# Side-chain replacements in a nanobody against PhoU

The target is the phosphate transport system regulatory protein PhoU from Mycolicibacterium.

Target sequence: MASDLRAVVAAIKNVADVERMGALALHVAKVVRRRHPAHALPEDVNGYFAEMGRIAVEIGDTTKSVVLERDPHQAAQLRHDDDAMDDLHRHLFTVLMDREWTHDVPSAVDVTLLGRYYERFADHAVEIARRVIYQATGATEIPD

Starting nanobody, numbered sequentially: EVQLVESGGGLVQAGGSLRLSCVASGISSISPWMAWYRQPPGNERDWVATIIGDSTDYADSVKGRFTVSRDNAKNTLYLQMNSLEPEDTATYYCWDYRKRIWGQGTLVTVSS

Predicted starting complex, target first:
């Protein structure tokens, strides 16, 4: 009885995190659509967003596997992917702020927003993983 | 086990050039997202250059003199270092952001 209620509460919270991940993906799509084709992002950041996109797809796939299989190794993979996303976002910020930015301000704003959307997408996936592993094992942290 | 192996370091006169290589051991490939770092003697490891797909970025101290590139057919990351200065003396490391592994380093010494 109590474990069934706890499982239902965890599922409700996981659904909320998945919904936020979807909303963040939609925000990314809206920025891309708004800028296409006339105002493409500067070429010097294309690699950053291509890699962020690749990581986000992997995060989505691994999150599905964590939810279905409750495997701590897959949850650890999500944390490593989140670390990679955080590093990429931090480096992108350095390009924008600590180096001579040669592009217009609207582009800098859009690059900043996109970076934040990807970072938050990964954060929600890690929260799902943490919750799933806690429910399965009682551990409060994802193992390394 | 995957390891990154740097090579190409050595002693060079100021104004000279070197090309460093970084290759993944075994059947692994290097990631689209790689970097070069360097550690001068007695100092912390400093960022030098990053390559992410087709995008590159450089520390101010090396911009215009160093070029990072990748040859996917050879599974190799390169750092072309031109107009070398004594301040470039360091152990150079490659870093794979996705695999989160360092190479063992290759020493570059630039003399006056």
């Amino acid at each position: 009885m109590a474990s069934d209620l706890r499982a239902v509460v965890a599922a409700i919270k996981n659904v909320a995190d998945v919904e936020r991940m979807g909303a963040l993906a939609l925000h990314v799509a809206k920025v891309v659509r708004r800028r296409h084709p006339a105002h493409a992002l500067p070429e010097d950041v294309n690699g950053y967003f291509a890699e962020m996109g690749r990581i986000a797809v992997e995060i989505g796939d691994t999150t599905k596997s964590v939810v279905l299989e409750r495997d701590p190794h897959q949850a650890a993979q999500l944390r490593h992917d989140d670390d990679a996303m955080d590093d990429l976002h931090r480096h992108l910020f350095t390009v924008l702020m600590d180096r001579e930015w040669t592009h217009d301000v609207p582009s800098a704003v859009d690059v900043t927003l996109l970076g934040r959307y990807y970072e938050r997408f990964a954060d929600h996936a890690v929260e799902i993983a943490r919750r799933v592993i806690y429910q399965a094992t009682g551990a409060t942290e994802i193992p390394d | 086990e995957v390891q990154l192996v740097e090579s190409g370091g050595g002693l060079v006169q100021a104004g000279g050039s070197l090309r460093l290589s970084c290759v993944a051991s075994g059947i692994s490939s290097i990631s689209p997202w790689m970097a070069w770092y360097r550690q001068p003697p007695g100092n912390e490891r400093d960022w030098v250059a990053t390559i992410i797909g087709d995008s590159t970025d450089y520390a101010d101290s090396v911009k215009g003199r160093f070029t990072v590139s990748r040859d996917n057919a050879k599974n190799t990351l390169y750092l072309q270092m031109n107009s070398l200065e004594p301040e470039d003396t360091a152990t150079y490391y490659c870093w794979d952001y996705r695999k989160r592994i360092w190479g063992q380093g290759t020493l570059v010494t630039v003399s006056s």

All structures and outcomes here are computed, with prediction standing in for any laboratory measurement.

## 1. Ile52 to Leu, Asp57 to Ser

With these replacements, the design underperforms the starting nanobody, the first template, in silico. The template's CDR2 residue Ile52 rests against target Gly47, Tyr48 and Glu51, while its Asp57 forms a salt bridge with target Arg99. The variant cannot be placed reliably, and either altered packing or the missing charge could be responsible.

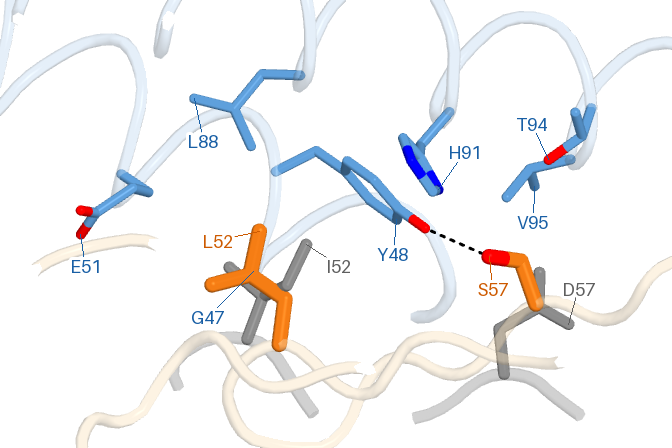
Ile52 to Leu and Asp57 to Ser near target Tyr48, Glu51 and Val95, with old side chains gray, new ones orange and target residues blue. These views use one predicted model apiece and draw its polar contacts as dashes; the discussion ignores those that don't recur across predictions.

## 2. Trp33 to Asn, Ser55 to Tyr

This pair is predicted to destabilize the complex. In CDR1, Trp33 covers target Glu51, Ala84, Asp87 and Leu88. In CDR2, Ser55 hydrogen-bonds to the backbone of target Glu43, Asp44 and Gly47 and touches Tyr48. No dependable pose emerges; Asn may cover too little, and Tyr may be too bulky.

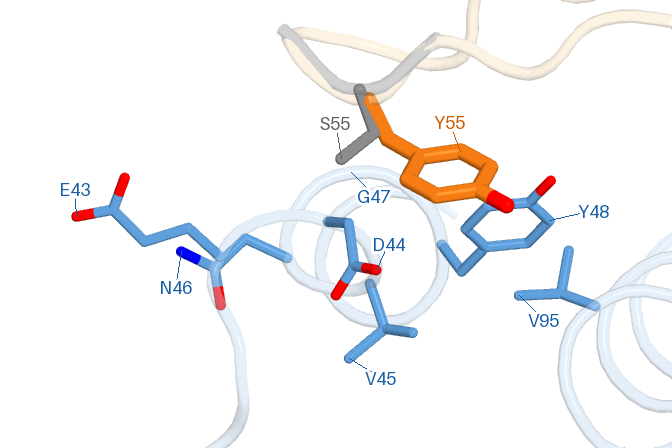
Ser55 to Tyr, overlaid on the template's pose, near target Glu43, Asp44 and Gly47.

## 3. Trp33 to Leu, Ser55 to Lys

The design underperforms in silico, and its placement is uncertain. Leu keeps position 33 hydrophobic but lacks a flat ring. Lys might seem suited to target Glu43 and Asp44, yet Ser55 engages their backbone, which a long side chain may do poorly.

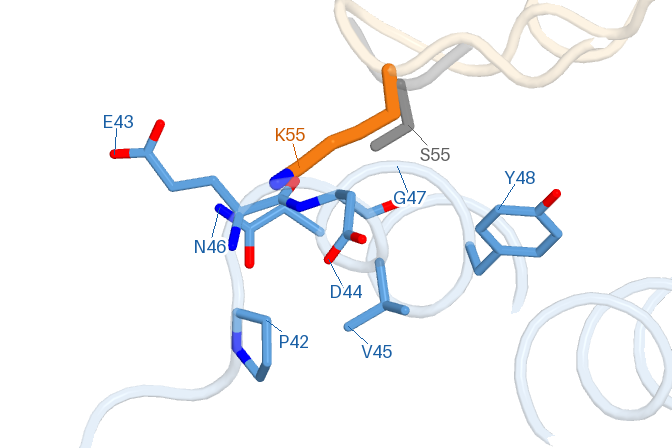
Ser55 to Lys, superimposed on the template's pose, near target Glu43, Asp44 and Tyr48.

## 4. Ile52 to Phe, Ala59 to Leu

Together, these CDR2 replacements are predicted to destabilize the complex. Ala59 has no persistent target contact, so suspicion falls on Phe52, which may crowd the helix at target Gly47. The variant has no reliable structure to confirm this.

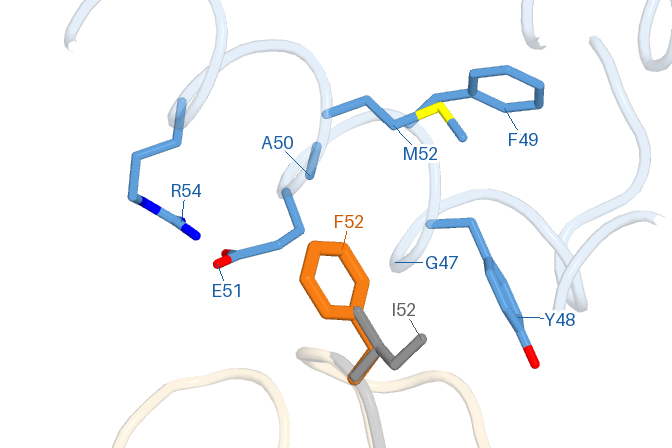
Ile52 to Phe, overlaid on the template's pose, near target Gly47, Tyr48 and Glu51.

## 5. Trp33 to Tyr, Ile52 to Leu, Ser55 to Asn

In silico, this design underperforms the template. Each replacement preserves a broad character, whether aromatic, aliphatic or polar, but all reshape residues that touch the target. The pose becomes uncertain, and their effects cannot be separated.

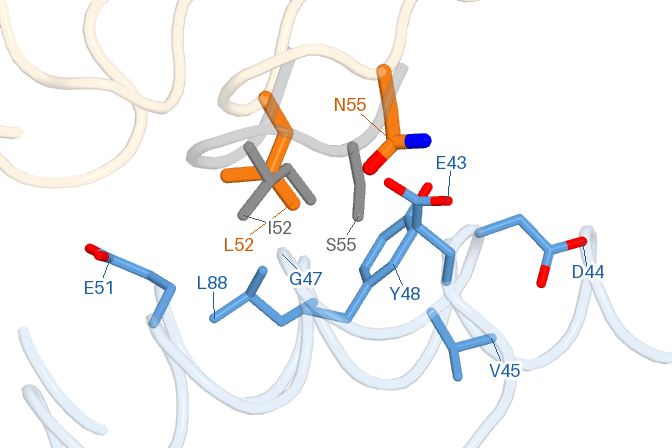
Ser55 to Asn and Ile52 to Leu near target Asp44, Gly47 and Tyr48.

## 6. Ile52 to Leu, Ser55 to Asp, Asp57 to Ala

The combination is predicted to destabilize the complex and yields no trustworthy pose. Asp55 would bring negative charge toward target Glu43 and Asp44, while Ala57 cannot pair with target Arg99. Leu52 recurs in underperforming designs, though never alone.

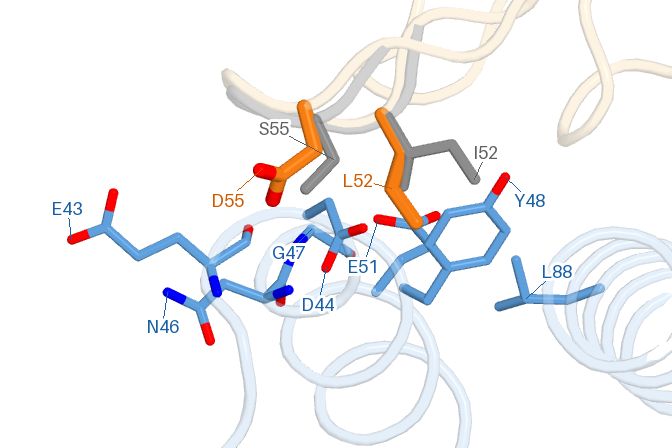
Ser55 to Asp and Ile52 to Leu, set on the template's pose, near target Glu43, Asp44 and Tyr48.

## 7. Pro32 to Ala, Thr50 to His, Ile52 to Val

This design outperforms the template in silico and takes its place. Where the CDR2 residue Thr50 meets only target His91, His50 also lies against target Tyr48 and hydrogen-bonds to it. The smaller Val52 retains Ile's contacts, and Ala32, like Pro, only grazes target Glu51 and Arg54. The polar ring of His50 offers a plausible explanation, but no replacement is tested separately.

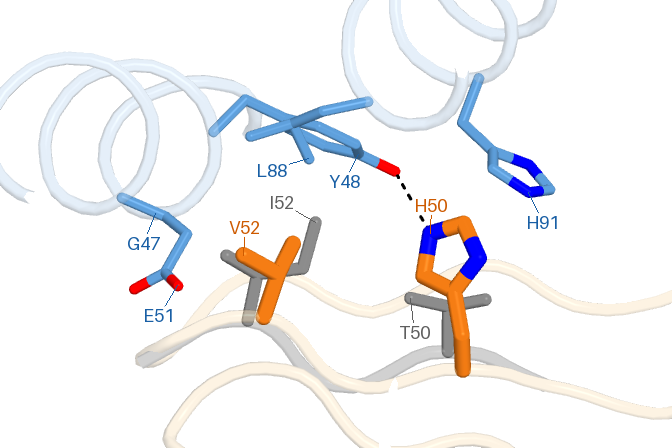
Ile52 to Val and Thr50 to His near target Gly47, Tyr48 and His91.

## 8. Ser28 to Thr

The design performs about level with the template in silico and is not adopted. Neither side chain at this CDR1 position maintains contact with the target, so the extra methyl group apparently matters little.

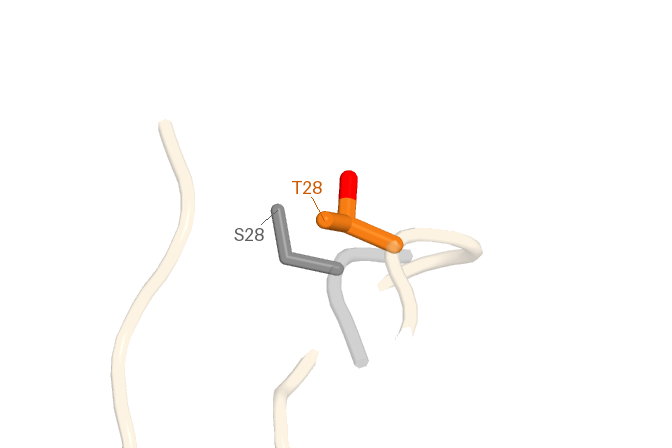
Ser28 to Thr, with no target residue near enough to be drawn.

## 9. Val52 to Glu, Ser55 to Pro, Tyr97 to Gly

These replacements are predicted to destabilize the complex severely, leaving no reliable pose. Glu52 would place an acid beside target Glu51. Pro55 lacks the hydrogen-bond donors that Ser can offer the backbone of target Asp44 and Gly47. In CDR3, Gly97 removes a side chain that hydrogen-bonds to target His91 in this template.

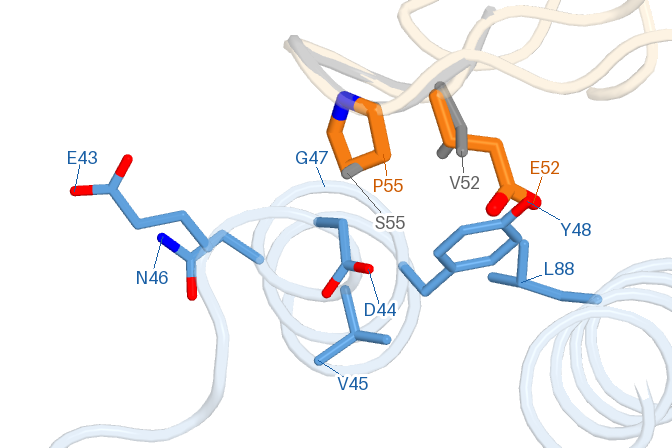
Val52 to Glu and Ser55 to Pro, overlaid on the template's pose, near target Asp44, Gly47 and Tyr48.

## 10. Arg98 to Tyr

Alone, this replacement underperforms in silico by a wide margin. The CDR3 residue Arg98 forms salt bridges with target Glu51, Glu58 and Asp81 and leans on target Ile55. Neutral Tyr cannot balance that acidic cluster, which probably explains why the model finds no convincing pose.

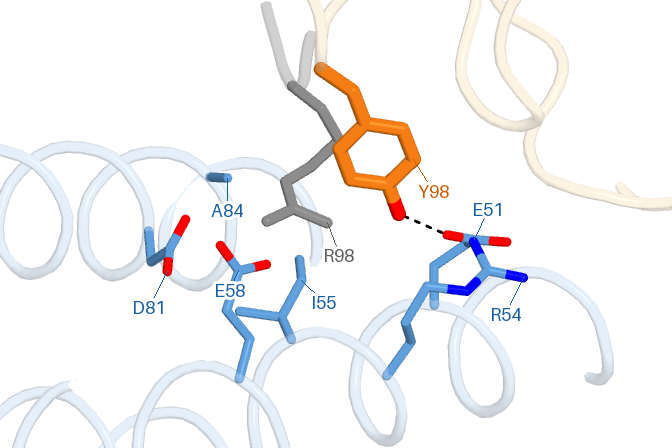
Arg98 to Tyr near target Glu51, Ile55, Glu58 and Asp81.

## 11. Trp33 to Met, Gly53 to Leu, Tyr97 to Ile

A large destabilization is predicted for this design. It gives up the ring of Trp33 and the hydrogen bond from Tyr97 to target His91, while adding bulk where the CDR2 residue Gly53 skims target Gly47. Any of these could account for its uncertain placement.

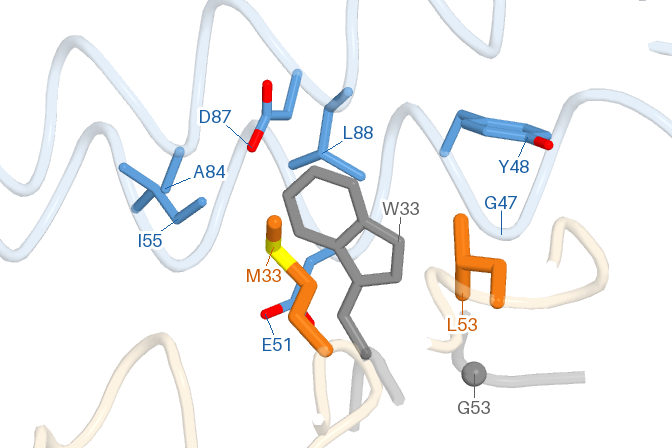
Trp33 to Met and Gly53 to Leu near target Gly47, Glu51 and Leu88.

## 12. Ser28 to Thr, Asp57 to Asn

The pair strongly outperforms the template in silico, and both replacements carry forward. Since Thr28 alone makes no appreciable difference, Asn57 is the likely cause. In the outgoing template, Asp57 has no salt bridge and only brushes target Tyr48 and Val95. Asn57 also brushes target Thr94, and the binder's Tyr97 now lies against target His91.

These small shifts hardly explain so large a gain. A neutral amide may suit this largely acidic face, although Ser57 and Ala57 also remove the charge and appear in underperforming designs, both alongside Leu52.

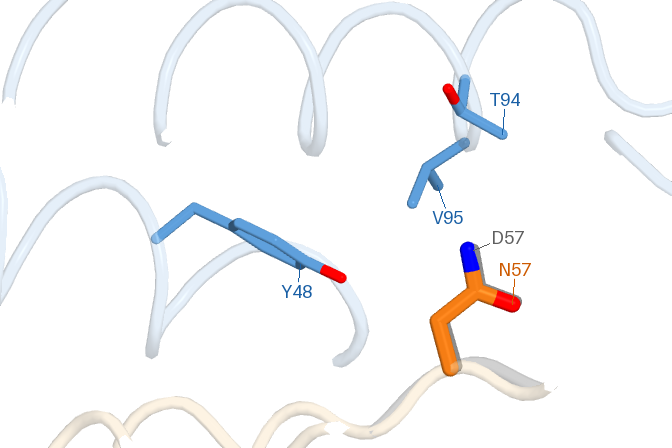
Asp57 to Asn near target Tyr48, Thr94 and Val95.

## 13. Tyr97 to Leu

This replacement is predicted to destabilize the complex greatly. Tyr97 rests against target His91, whereas the Leu variant has no dependable pose. Hydrophobicity alone seems insufficient; the ring, the hydroxyl or both may be needed.

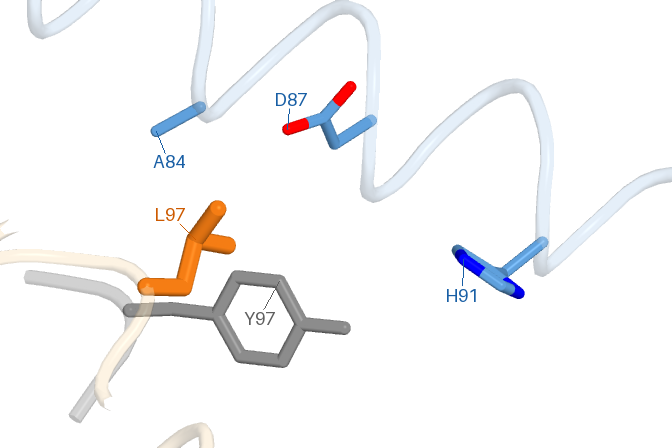
Tyr97 to Leu near target Ala84, Asp87 and His91.

## 14. His50 to Tyr, Ser55 to Arg, Asn57 to Arg

The design falls far behind the template in silico and cannot be placed with confidence. Tyr50 may be too long to reproduce the fit of His against target Tyr48 and His91, and Arg55 too large for Ser's backbone site. Added positive charge at 55 and 57 does not compensate, despite the target's acidity.

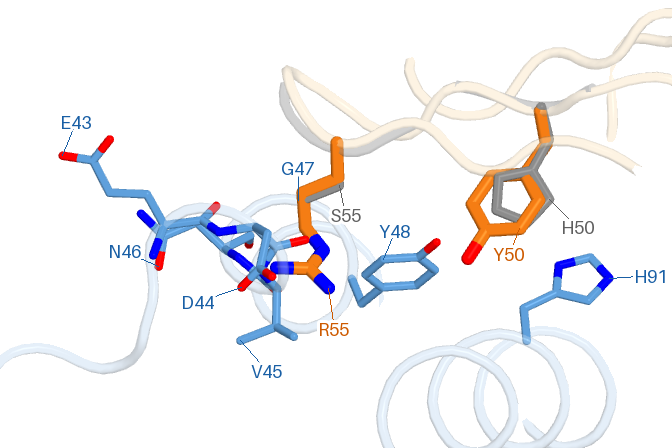
Ser55 to Arg and His50 to Tyr, superimposed on the template's pose, near target Asp44, Tyr48 and His91.

## 15. Val52 to Tyr

The single replacement sharply underperforms in silico. In this template, Val52 nestles among target Gly47, Tyr48, Glu51 and Leu88. The Tyr variant has no reliable pose, suggesting, along with the earlier Phe design, that the site lacks room for a ring.

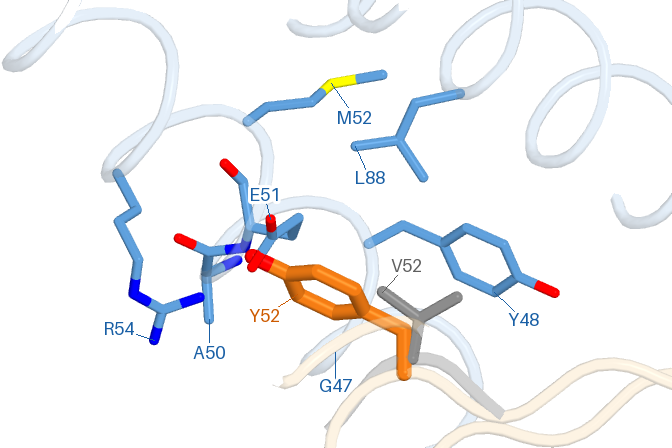
Val52 to Tyr, overlaid on the template's pose, near target Gly47, Glu51 and Leu88.

## 16. Trp33 to Tyr

This replacement is predicted to stabilize the complex, and the design becomes the template. Tyr gives up Trp's contact with target Ala84 but still covers Glu51, Asp87, Leu88 and His91. It adds hydrogen bonds to the backbone of target Asp87 and Leu88, and to His91. In CDR3, Tyr97 gains contact with target Asp87, while Arg100 meets target Asp83 and forms a salt bridge with Asp87.

A ring tipped with a hydroxyl appears to suit this partly polar patch. Design 5 also contains Tyr33, so its accompanying replacements or its earlier template may mask the benefit.

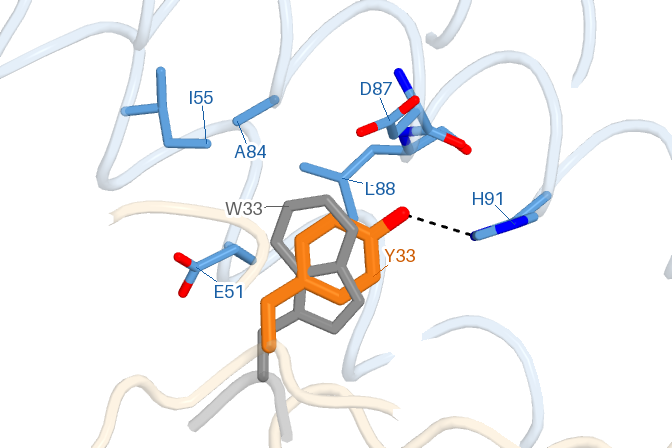
Trp33 to Tyr near target Asp87, Leu88 and His91.

## 17. Ala32 to Asp, Tyr33 to Glu, Arg98 to Val

These replacements are predicted to destabilize the complex heavily. Asp32 and Glu33 would bring acids toward target Glu51 and Asp87, while Val98 forfeits Arg's salt bridges. Charge repulsion and the missing Tyr33 ring are plausible reasons why no credible pose remains.

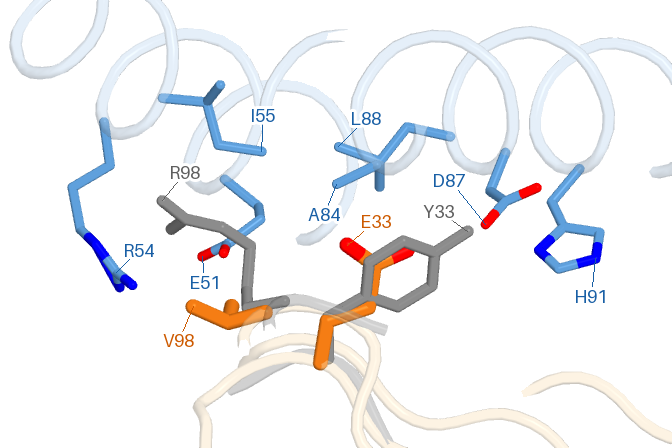
Tyr33 to Glu and Arg98 to Val, set on the template's pose, near target Glu51, Ile55 and Asp87.

## 18. Tyr33 to Ser, Val52 to Gly, Tyr97 to Phe

In silico, this design underperforms the template by a large margin. The pose shifts: Ser33 retains only target Glu51, and Gly52 merely grazes target Gly47. His50 loses its hydrogen bond to target Tyr48, and Ser55 loses contact with Tyr48 and the Asp44 backbone.

Phe97 keeps target Asp87 and His91 and adds Leu88, while the binder's framework Trp47 reaches target His91 and Val95. These gains apparently cannot offset the packing lost at 33 and 52.

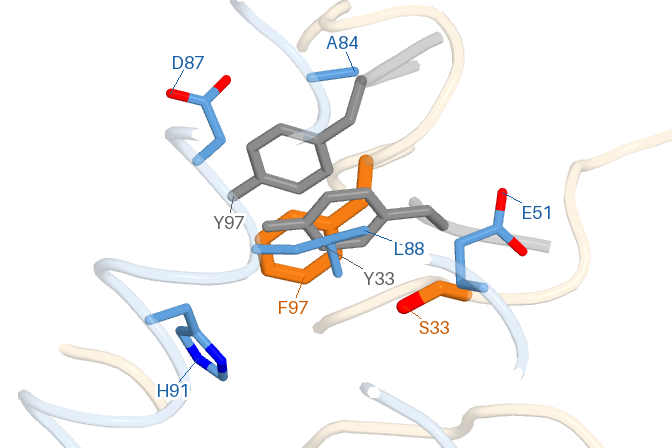
Tyr33 to Ser and Tyr97 to Phe near target Glu51, Asp87 and His91.

## The final template

Design 16 is the best overall and far outperforms the starting nanobody in silico, with a confidently modelled interface. It carries Thr28, Ala32, Tyr33, His50, Val52 and Asn57.

Final sequence: EVQLVESGGGLVQAGGSLRLSCVASGITSISAYMAWYRQPPGNERDWVAHIVGDSTNYADSVKGRFTVSRDNAKNTLYLQMNSLEPEDTATYYCWDYRKRIWGQGTLVTVSS

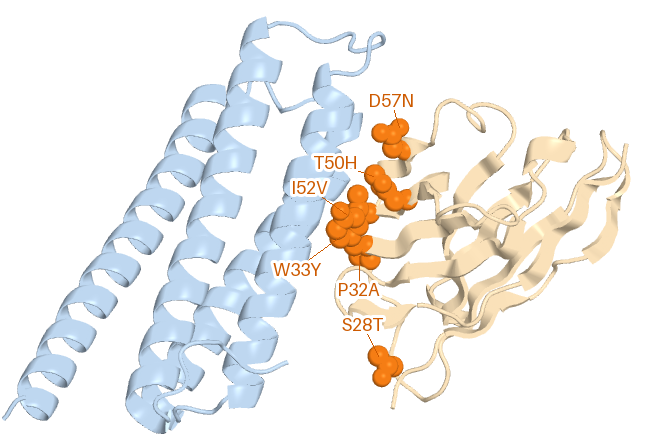
The whole final complex, with the target pale blue, the binder pale orange and side chains that differ from the start as orange spheres.

## What PhoU asks of a binder

The predictions favor aromatic residues with polar groups around target Tyr48, Asp87, Leu88 and His91. Binder Tyr33 and His50 combine packing with hydrogen bonds, and Tyr97 adds a ring that Leu cannot replace. The evidence is direct at 33 and 97, whereas His50 arrives with other replacements.

Near target Gly47, the favored side chains are compact: Val at binder position 52 for packing, and Ser at 55 for backbone hydrogen bonds. Position 57 favors Asn over Asp, for reasons the contacts leave unclear.

Positive charge is favored where it meets specific acids. Binder Arg98 engages target Glu51, Glu58 and Asp81 despite the nearby target Arg54. Binder Arg100 pairs with target Asp87, and framework Lys63 with target Asp98, though neither is varied here.

The predictions argue against a bulky ring at 52, an aliphatic residue at 97 and the loss of Arg98. Less directly, from combined replacements, they discourage stripping the side chain from 52, removing the ring at 33, replacing Ser55 and adding acids opposite the target's own.